# Editing an antibody against KhpA

On the bacterial RNA-binding protein KhpA, a short glycine-lysine-glycine loop joins two helices. Our starting antibody Fv covers this loop and the neighbouring helical turns, a surface that mixes exposed backbone with charged and nonpolar side chains.

Target sequence: MAINYDVLIKNMVTPLVLHPEDVLVKTLADDGNELAIQVLVHEDDLGRVIGKGGKIASAIRTIVYAGASKEGKHVRIDIDAF

Starting design: VH: EVKLVESGGGLGQPGGSLRLSCATSGFEYGVGDDNWARQPPGKALEWLGFILSLWGGETTEYSASVKGRFTISRDNSQGILYLQMNTLRAEDSATYYCAREFFDGFEYWGQGTSVTVSS VL: DVLMTQTPLSLPVSLGDQASISCRFSQSLRYSYNDYFLEWYLQKSGQSPKLLIYKASKRASGVPDRFSGSGSGTDFTLKISRVEAEDLGVYYCFQSFDDPFTFGGGTKLEIK

Predicted starting complex, target first:
Amino acid sequence: MAINYDVLIKNMVTPLVLHPEDVLVKTLADDGNELAIQVLVHEDDLGRVIGKGGKIASAIRTIVYAGASKEGKHVRIDIDAF
Amino acid sequence: EVKLVESGGGLGQPGGSLRLSCATSGFEYGVGDDNWARQPPGKALEWLGFILSLWGGETTEYSASVKGRFTISRDNSQGILYLQMNTLRAEDSATYYCAREFFDGFEYWGQGTSVTVSS
Amino acid sequence: DVLMTQTPLSLPVSLGDQASISCRFSQSLRYSYNDYFLEWYLQKSGQSPKLLIYKASKRASGVPDRFSGSGSGTDFTLKISRVEAEDLGVYYCFQSFDDPFTFGGGTKLEIK
């Protein structure tokens, strides 16, 4: 089954934030082997998604990279605020 | 009303152990990140470690000064945070604080409990 | 590990003076996020620490507007525009953008 990375990432981020309606996951580039994905959140929520010491962002990337590796893809995830 | 209360401080022996408790109330179980810090007499605050919320997988991390000797744990059903202090040293003599954070820094601190390790 | 320096260690003032306290870091791989994880605390004698500033510049609930935080990246400042007697104590910066997390060495704000 093919992974829908936008949905996967959105489902991981949305429970972490105060403003779930402001969570945007956007694929910036997809050439079949390389994916660039941008995650945007409300400015008050950026620290919630990054986590102290970056631990939450790291966990998100680890899960997504594992799925991407099984599909032979390289994924880059940029997390930022509006 | 949110409240944190430390207990279990007292006299320890070098090489011995103590277990500190931090009773929490006014919070839902497992929702916040919990931290321990200490302050030797007349010295600066020192962060010791954390245990993340249930949503962070309850991951723990420690400062280099206590890693391998101290263990942080939490009983979510009772709302009690613990610090297990093993292999005590004289340098561990300090006031120990628990602190809880939801979003915006350590908004909630206990009153502190004193630990003295005889030299 | 980033190197963290809080200055000055002691800051003697007269009431009504402006005070400025600095917290600086060597480097961080998380430069763009550092200010989100930078906080200032005040500890009055015999008390637990109290949060003053979070996200480098946001005042915590109940903190007077004479306190302001500024800076980003590796350089952060706490300013008190008019020092009052209730402001005396030891100030700490705290970082949680790089493991292990650290408090600054403290700045004792005291009457000259």

Every structure and binding effect here is computed, not measured. Numbering runs sequentially along each chain, with no antibody scheme. Binder residues are marked heavy or light, and each mutant is compared with the parent sequence, the best design up to that point.

## Light p.Phe37His, p.Phe94Ile and p.Asp99Leu

In CDR-L1, light Phe37 lies against target Gly47, Ile50, Gly51 and Lys52. In CDR-L3, light Phe94 grazes target Lys52, and light Asp99 forms a salt bridge with target Lys55. True or false: this mutant is predicted to bind less tightly than the parent sequence?

Prediction: True, it binds less tightly. No reliable pose emerges. Losing both a broad nonpolar ring and a charge pair may explain this.

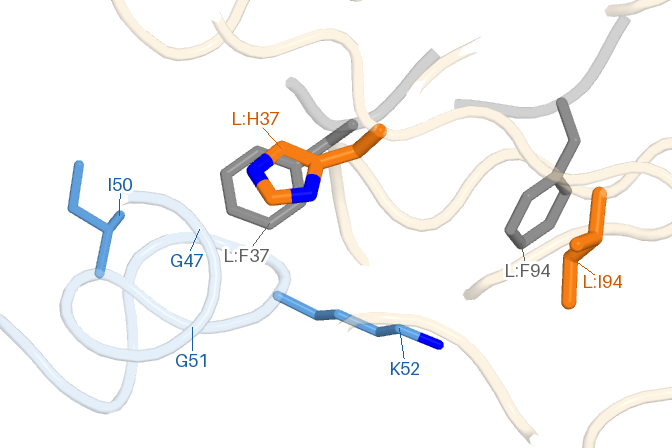
Light p.Phe37His and p.Phe94Ile near target Gly47, Ile50, Gly51 and Lys52, with old side chains gray, new ones orange and target residues blue. Throughout, dashed lines are the polar contacts of just the one model drawn; only those that persist from model to model count as bonds in the text.

## Heavy p.Phe103Leu and p.Glu107Ser, light p.Asp98Thr

Heavy Phe103, in CDR-H3, rests on target Arg48, while heavy Glu107 and light Asp98 have no lasting target contact. True or false: these edits would favor modelled binding?

Prediction: True, and all three enter the parent sequence. Heavy Leu103 still meets target Arg48, heavy Ser107 stays clear, and light Thr98 brushes target Gly53. Light Tyr33 loses its hydrogen bond to the target Ile79 backbone. These contacts do not explain the gain.

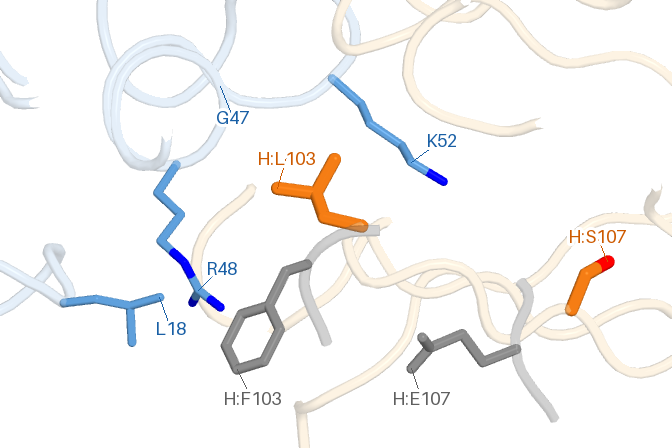
Heavy p.Phe103Leu and p.Glu107Ser, with target Leu18, Gly47, Arg48 and Lys52.

## Heavy p.Leu54Ile, light p.Phe97Ala and p.Asp99Lys

Heavy Leu54, in CDR-H2, makes no regular contact. Light Phe97 skims target Gly53 and Gly54, and light Asp99 pairs with target Lys55. Would these edits change predicted binding?

Prediction: Yes, it is much weaker. The complex has no dependable pose. One plausible cause is that a lysine now replaces the acidic partner of a target lysine, inviting repulsion.

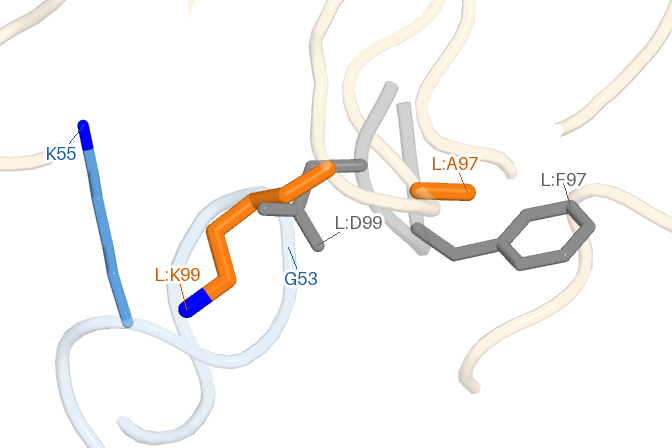
Light p.Asp99Lys and p.Phe97Ala beside target Gly53 and Lys55.

## Light p.Ser32Lys, p.Ala56Met and p.Asp99Lys

Light Ser32 just reaches target Leu46 and Asp80, light Ala56 has no stable contact, and light Asp99 bridges to target Lys55. True or false: this mutant is expected to bind less tightly?

Prediction: True, by a wide margin, and its placement is uncertain. Every mutant replacing light Asp99 has fared worse, suggesting that the salt bridge matters, though none changes it alone.

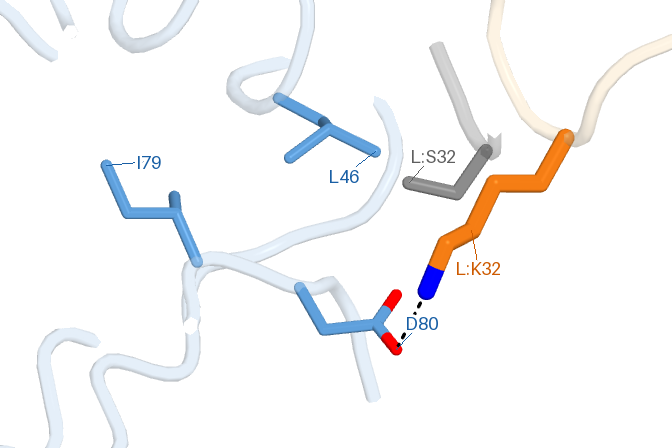
Light p.Ser32Lys near target Leu46, Ile79 and Asp80.

## Heavy p.Leu103Ile, light p.Phe37Tyr and p.Ser96Glu

Heavy Leu103 leans on target Arg48, and light Phe37 covers target Gly47, Gly51 and Lys52. Light Ser96 touches target Lys52 and shares a backbone-to-backbone hydrogen bond with target Gly53. True or false: these edits would favor computed binding?

Prediction: False, they strongly disfavor it. No trustworthy pose results. Both light edits add bulk and polar atoms against the target loop, where room may be scarce.

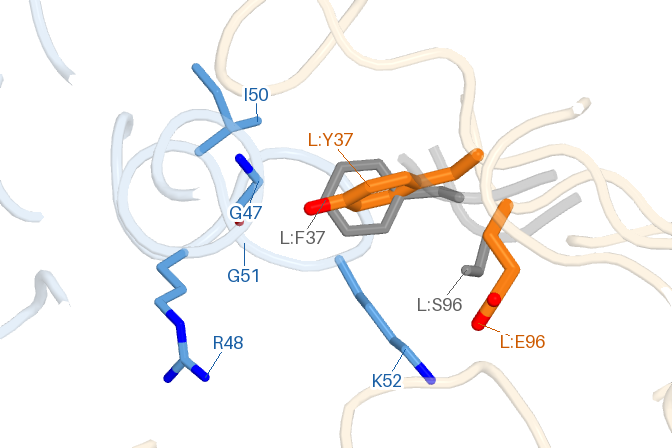
Light p.Phe37Tyr and p.Ser96Glu laid onto the parent's pose, with target Gly47, Arg48, Ile50, Gly51 and Lys52.

## Heavy p.Leu52His and p.Gly56Met, light p.Phe37Gly

Heavy Leu52 lies along target Lys55, heavy Gly56 has no persistent contact, and light Phe37 spans target Gly47, Gly51 and Lys52. Would this mutant bind any differently in the model?

Prediction: Yes, far more weakly. Its pose is unresolved. Glycine removes the whole ring that covers the target loop, a likely cost, although the heavy edits may contribute.

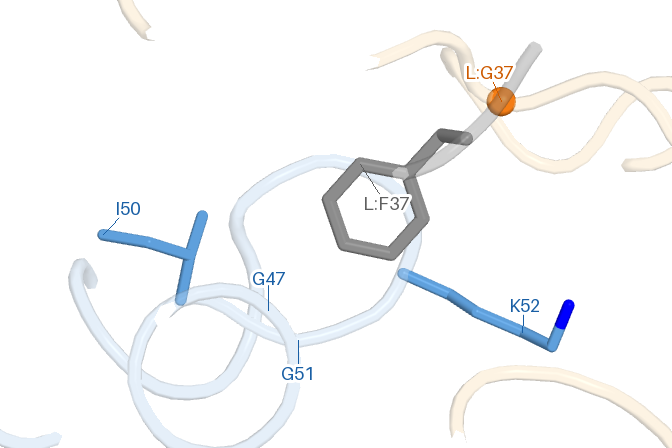
Light p.Phe37Gly opposite target Gly47, Ile50, Gly51 and Lys52.

## Heavy p.Leu103Arg, light p.Tyr36Ile and p.Ser96Lys

Heavy Leu103 contacts target Arg48, light Tyr36 sits on target Gly47, and light Ser96 meets target Lys52 and Gly53. True or false: predicted binding is looser than for the parent sequence?

Prediction: True, much looser, with no credible pose. Two new positive charges arrive where the target already presents arginine and lysine, so repulsion is a reasonable suspect.

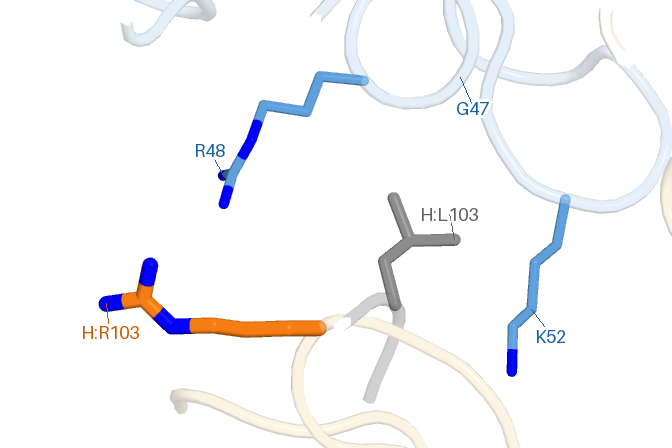
Heavy p.Leu103Arg laid onto the parent's pose, near target Gly47, Arg48 and Lys52.

## Light p.Tyr33Val

Light Tyr33, in CDR-L1, presses against target Ile50. True or false: valine here would favor modelled binding?

Prediction: False, it sharply disfavors binding. This edit alone leaves the pose uncertain. Valine is nonpolar but short, and probably cannot supply the reach and broad face of tyrosine.

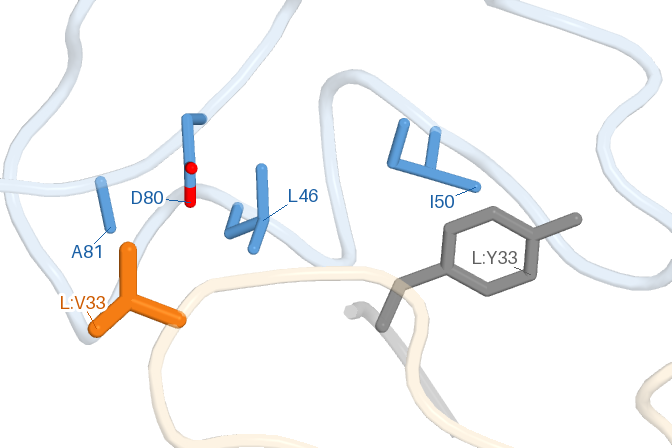
Light p.Tyr33Val laid onto the parent's pose, with target Leu46, Ile50, Asp80 and Ala81.

## Heavy p.Gly105Phe

Heavy Gly105, in CDR-H3, has no consistent contact with the target. Would phenylalanine alter predicted binding?

Prediction: Yes, it weakens it. The new ring only grazes target Arg48, and heavy Leu103 loses its packing against that residue. The bulk may disturb CDR-H3 while adding little contact of its own.

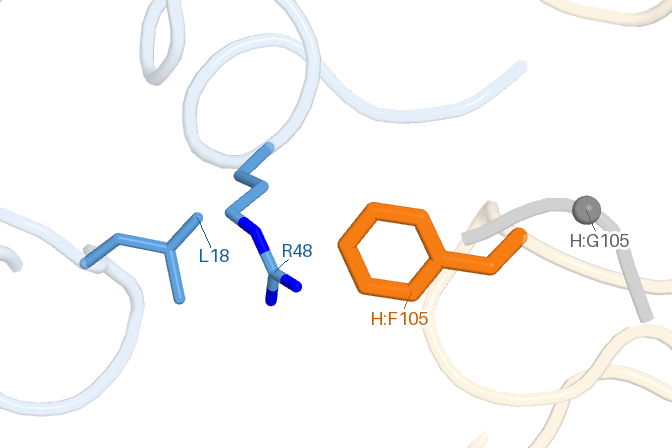
Heavy p.Gly105Phe near target Leu18 and Arg48, with the old binder laid onto the new pose.

## Heavy p.Gly57Ile

Heavy Gly57, in CDR-H2, makes no lasting target contact. True or false: the isoleucine mutant is predicted to bind less tightly?

Prediction: False, it binds more tightly and becomes the parent sequence. Heavy Ile57 settles against target Ala59, Thr62 and Ile63. Nearby, heavy Leu54 gains target Ile56, and heavy Trp55 gains target Met12 and Ala59. The branched hydrocarbon apparently suits this largely nonpolar helix face and helps seat its neighbours, burying more greasy surface.

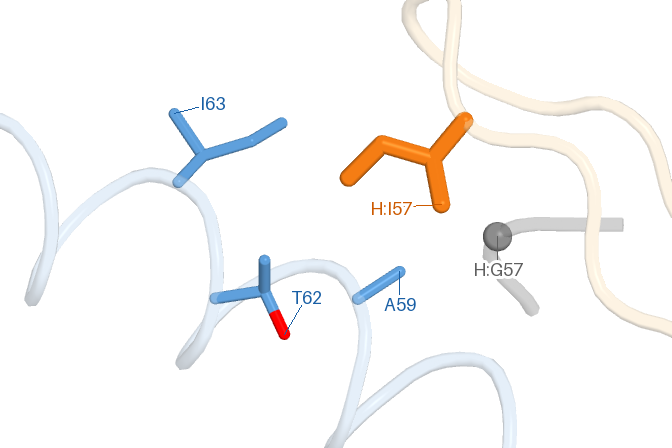
Heavy p.Gly57Ile against target Ala59, Thr62 and Ile63, with the old binder laid onto the new pose.

## Heavy p.Thr59Ala and p.Phe106Met, light p.Glu39Ser

Heavy Thr59 touches target Lys55. Heavy Phe106 rests against target Lys52, which also forms a salt bridge with light Glu39. True or false: these edits would favor computed binding?

Prediction: False, they disfavor it. None of the replacements keeps a regular contact. The two target lysines lose both packing and a countercharge, which probably accounts for the decline.

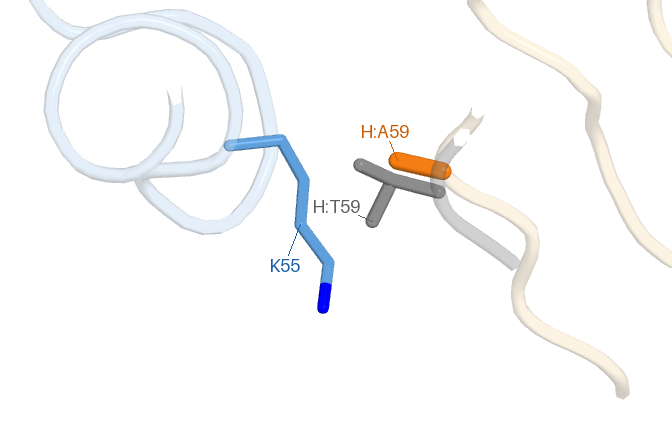
Heavy p.Thr59Ala beside target Lys55.

## Heavy p.Trp55Phe, p.Glu101Asp and p.Asp104Ser

Heavy Trp55 covers target Met12, Leu16, Ile56, Ala59, Ile60 and Ile63. Heavy Glu101 lies against target Lys52 without a salt bridge, and heavy Asp104 has no stable contact. Would these edits change predicted binding?

Prediction: Yes, it is far stronger, and all three are carried forward. Heavy Phe55 keeps target Met12, Ala59, Ile60 and Ile63, while heavy Leu54 picks up target Leu16. Heavy Asp101 forms a salt bridge with target Lys52, and heavy Ser104 hydrogen-bonds to target Arg48. Heavy Phe50 also gains target Lys52, and heavy Leu103 gains target Ile56. Smaller side chains may allow a closer fit with better polar geometry, but no single edit can take the credit.

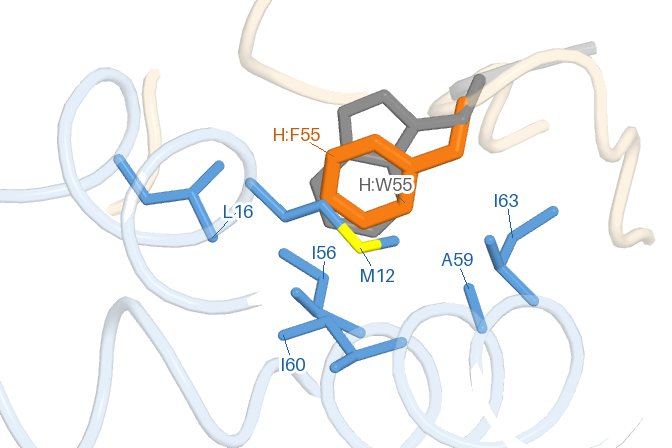
Heavy p.Trp55Phe among target Met12, Leu16, Ile56, Ala59, Ile60 and Ile63.

## Heavy p.Leu52Phe and p.Gly105Phe, light p.Phe97Ala

Heavy Leu52 nestles against target Lys55 and Ile56, heavy Gly105 stays clear, and light Phe97 brushes target Gly53. True or false: this mutant is expected to bind less tightly?

Prediction: True, much less tightly. The edited positions keep their contacts, but heavy Asp33 switches its salt bridge from target Lys52 to Lys55. Heavy Phe50 loses target Lys52, and heavy Val31 loses target Leu16. The added rings may push neighbouring residues out of place.

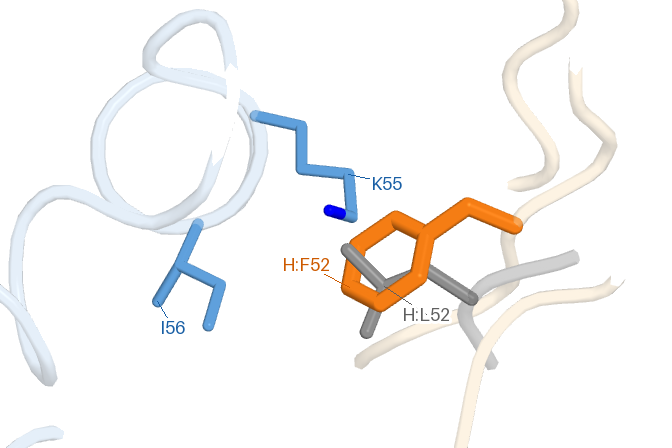
Heavy p.Leu52Phe against target Lys55 and Ile56.

## Heavy p.Gly105Phe, light p.Tyr33His and p.Tyr36Leu

Heavy Gly105 has no regular contact, and light Tyr33 meets target Leu46 and Ile50. Light Tyr36 covers target Asp44, Leu46 and Gly47 and hydrogen-bonds to the target Glu43 backbone. True or false: these edits would favor modelled binding?

Prediction: False, they strongly disfavor it. Light His33 keeps only target Ile50, and light Leu36, lacking a hydroxyl, keeps only target Leu46. Heavy Phe105 adds no contact, and CDR-H2 loses some packing. Reduced aromatic coverage probably contributes, alongside a heavy edit that was unfavorable alone.

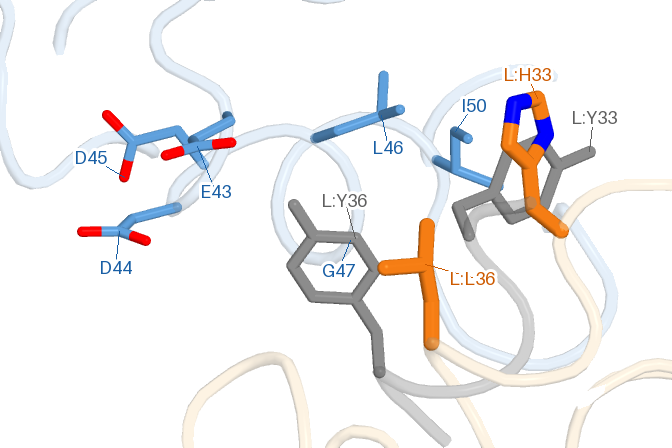
Light p.Tyr36Leu and p.Tyr33His beside target Glu43 through Gly47 and Ile50.

## Heavy p.Gly105Phe, light p.Ser96Gly and p.Phe97Ala

Heavy Gly105 sits clear of the target. Light Ser96 touches target Lys52 and bonds to the target Gly53 backbone, while light Phe97 skims that glycine. Would this mutant bind any differently in the model?

Prediction: Yes, more weakly. Light Gly96 keeps the hydrogen bond, which needs no side chain, but loses target Lys52. Heavy Phe105 only grazes that lysine, and light Ala97 still skims target Gly53. Heavy Asp33 and Phe50 also leave target Lys52, so a looser hold on it may be responsible.

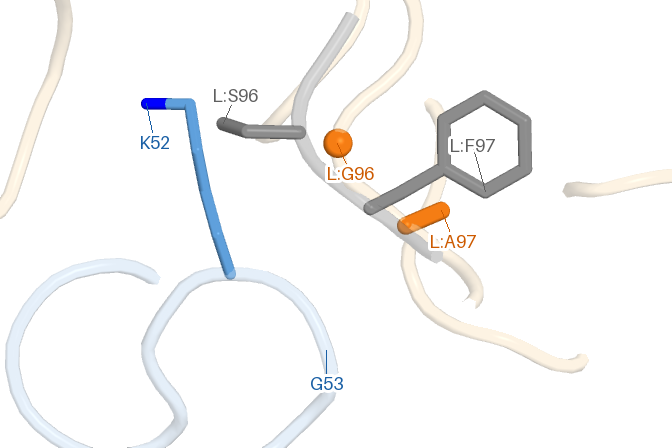
Light p.Ser96Gly and p.Phe97Ala next to target Lys52 and Gly53.

## Light p.Phe97Ala

Light Phe97, in CDR-L3, makes only glancing contact with target Gly53. True or false: alanine here is predicted to loosen binding?

Prediction: True. Alanine retains the glancing contact. Heavy Leu103 loses target Ile56, while heavy Asp101 and Phe106 gain packing against target Lys52. The contacts offer no clear explanation, though the ring may support the shape of CDR-L3.

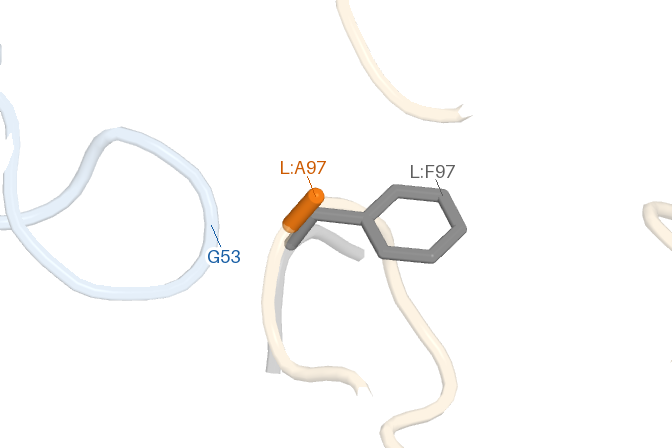
Light p.Phe97Ala near target Gly53.

## Heavy p.Phe102Tyr, light p.Phe37Gln and p.Phe101Trp

Heavy Phe102 just reaches target Arg48. Light Phe37 covers target Gly47, Ile50, Gly51 and Lys52, and light Phe101 lies on target Lys52 and Gly53. True or false: these edits would favor computed binding?

Prediction: False, they greatly disfavor it. The pose shifts, heavy Tyr102 loses contact, and light Gln37 and Trp101 keep only target Lys52. Light Glu39 replaces heavy Asp33 as a salt-bridge partner for that lysine. The original rings probably match the glycine-rich surface better.

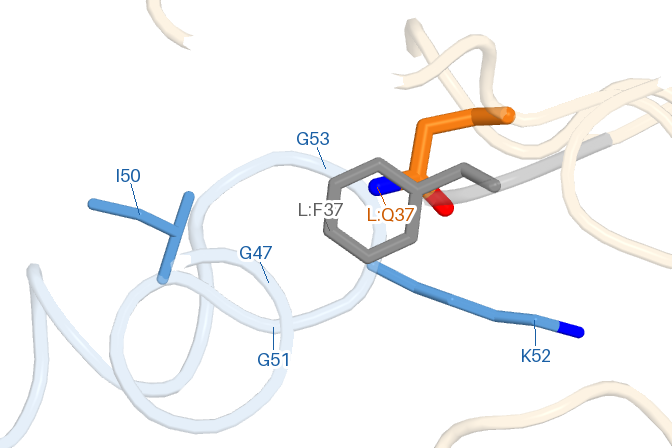
Light p.Phe37Gln with target Gly47 and Ile50 through Gly53.

## Heavy p.Phe55Leu, light p.Phe37Arg and p.Lys55Leu

Heavy Phe55 contacts target Met12, Ala59, Ile60 and Ile63. Light Phe37 spans target Gly47 and Ile50 through Lys52, and light Lys55, in CDR-L2, forms a salt bridge with target Asp44. Would these edits change predicted binding?

Prediction: Yes, it is much weaker. Heavy Leu55 retains only target Met12 and Ile63. Light Arg37 hydrogen-bonds to the target Gly47 backbone but loses target Ile50 and Lys52, and light Leu55 trades the salt bridge for contact with target Gly47. Light Tyr31 gains target Ile50 and Gly53, yet the lost packing and charge pair seem to outweigh the gains.

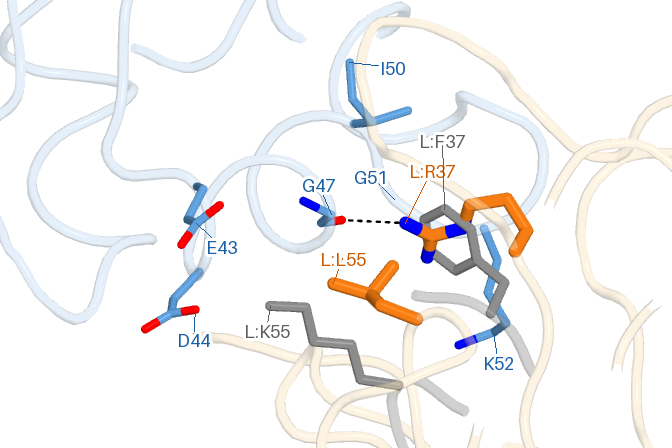
Light p.Phe37Arg and p.Lys55Leu with target Glu43, Asp44, Gly47, Ile50, Gly51 and Lys52.

## The resulting design

The best design carries heavy p.Trp55Phe, p.Gly57Ile, p.Glu101Asp, p.Phe103Leu, p.Asp104Ser and p.Glu107Ser, plus light p.Asp98Thr. It is predicted to bind far better than the starting design, with a confidently modelled interface.

Final sequence: VH: EVKLVESGGGLGQPGGSLRLSCATSGFEYGVGDDNWARQPPGKALEWLGFILSLFGIETTEYSASVKGRFTISRDNSQGILYLQMNTLRAEDSATYYCARDFLSGFSYWGQGTSVTVSS VL: DVLMTQTPLSLPVSLGDQASISCRFSQSLRYSYNDYFLEWYLQKSGQSPKLLIYKASKRASGVPDRFSGSGSGTDFTLKISRVEAEDLGVYYCFQSFTDPFTFGGGTKLEIK

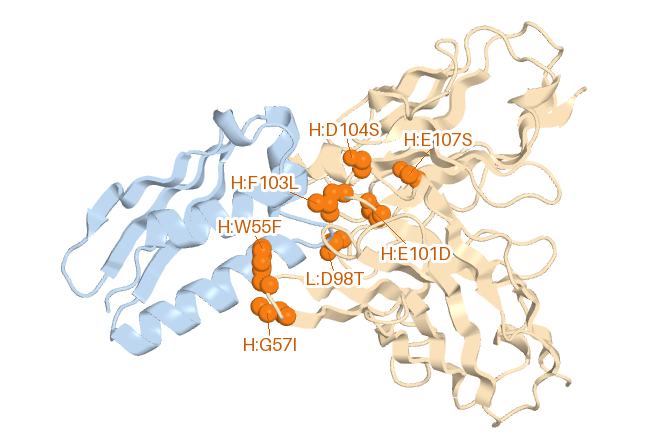
The final complex, with the target pale blue, the binder pale orange and side chains that differ from the start as orange spheres.

## What KhpA wants from a binder

The predictions favor nonpolar CDR-H2 side chains on the patch formed by target Met12, Leu16, Ile56, Ala59, Ile60 and Ile63. Heavy Leu52, Leu54, Phe55 and Ile57 cover it, with the isoleucine supported by a single-edit comparison.

Around the target loop and the helix before it, they favor aromatic rings at light Tyr33, Tyr36, Phe37 and Phe101, with a small light Ser96 bonding to the target Gly53 backbone. Glycine has no side chain, so flat rings can approach closely.

They also favor matched polar partners: heavy Asp33 and Asp101 for target Lys52, heavy Glu61 and light Asp99 for target Lys55, light Lys55 for target Asp44, and heavy Ser104 for target Arg48, beside nonpolar heavy Leu103.

Single edits argue against trimming light Tyr33 to valine or light Phe97 to alanine, and against phenylalanine at heavy Gly105. Less directly, combined edits suggest avoiding replacements for light Phe37 and new positive charges facing target Arg48, Lys52 or Lys55.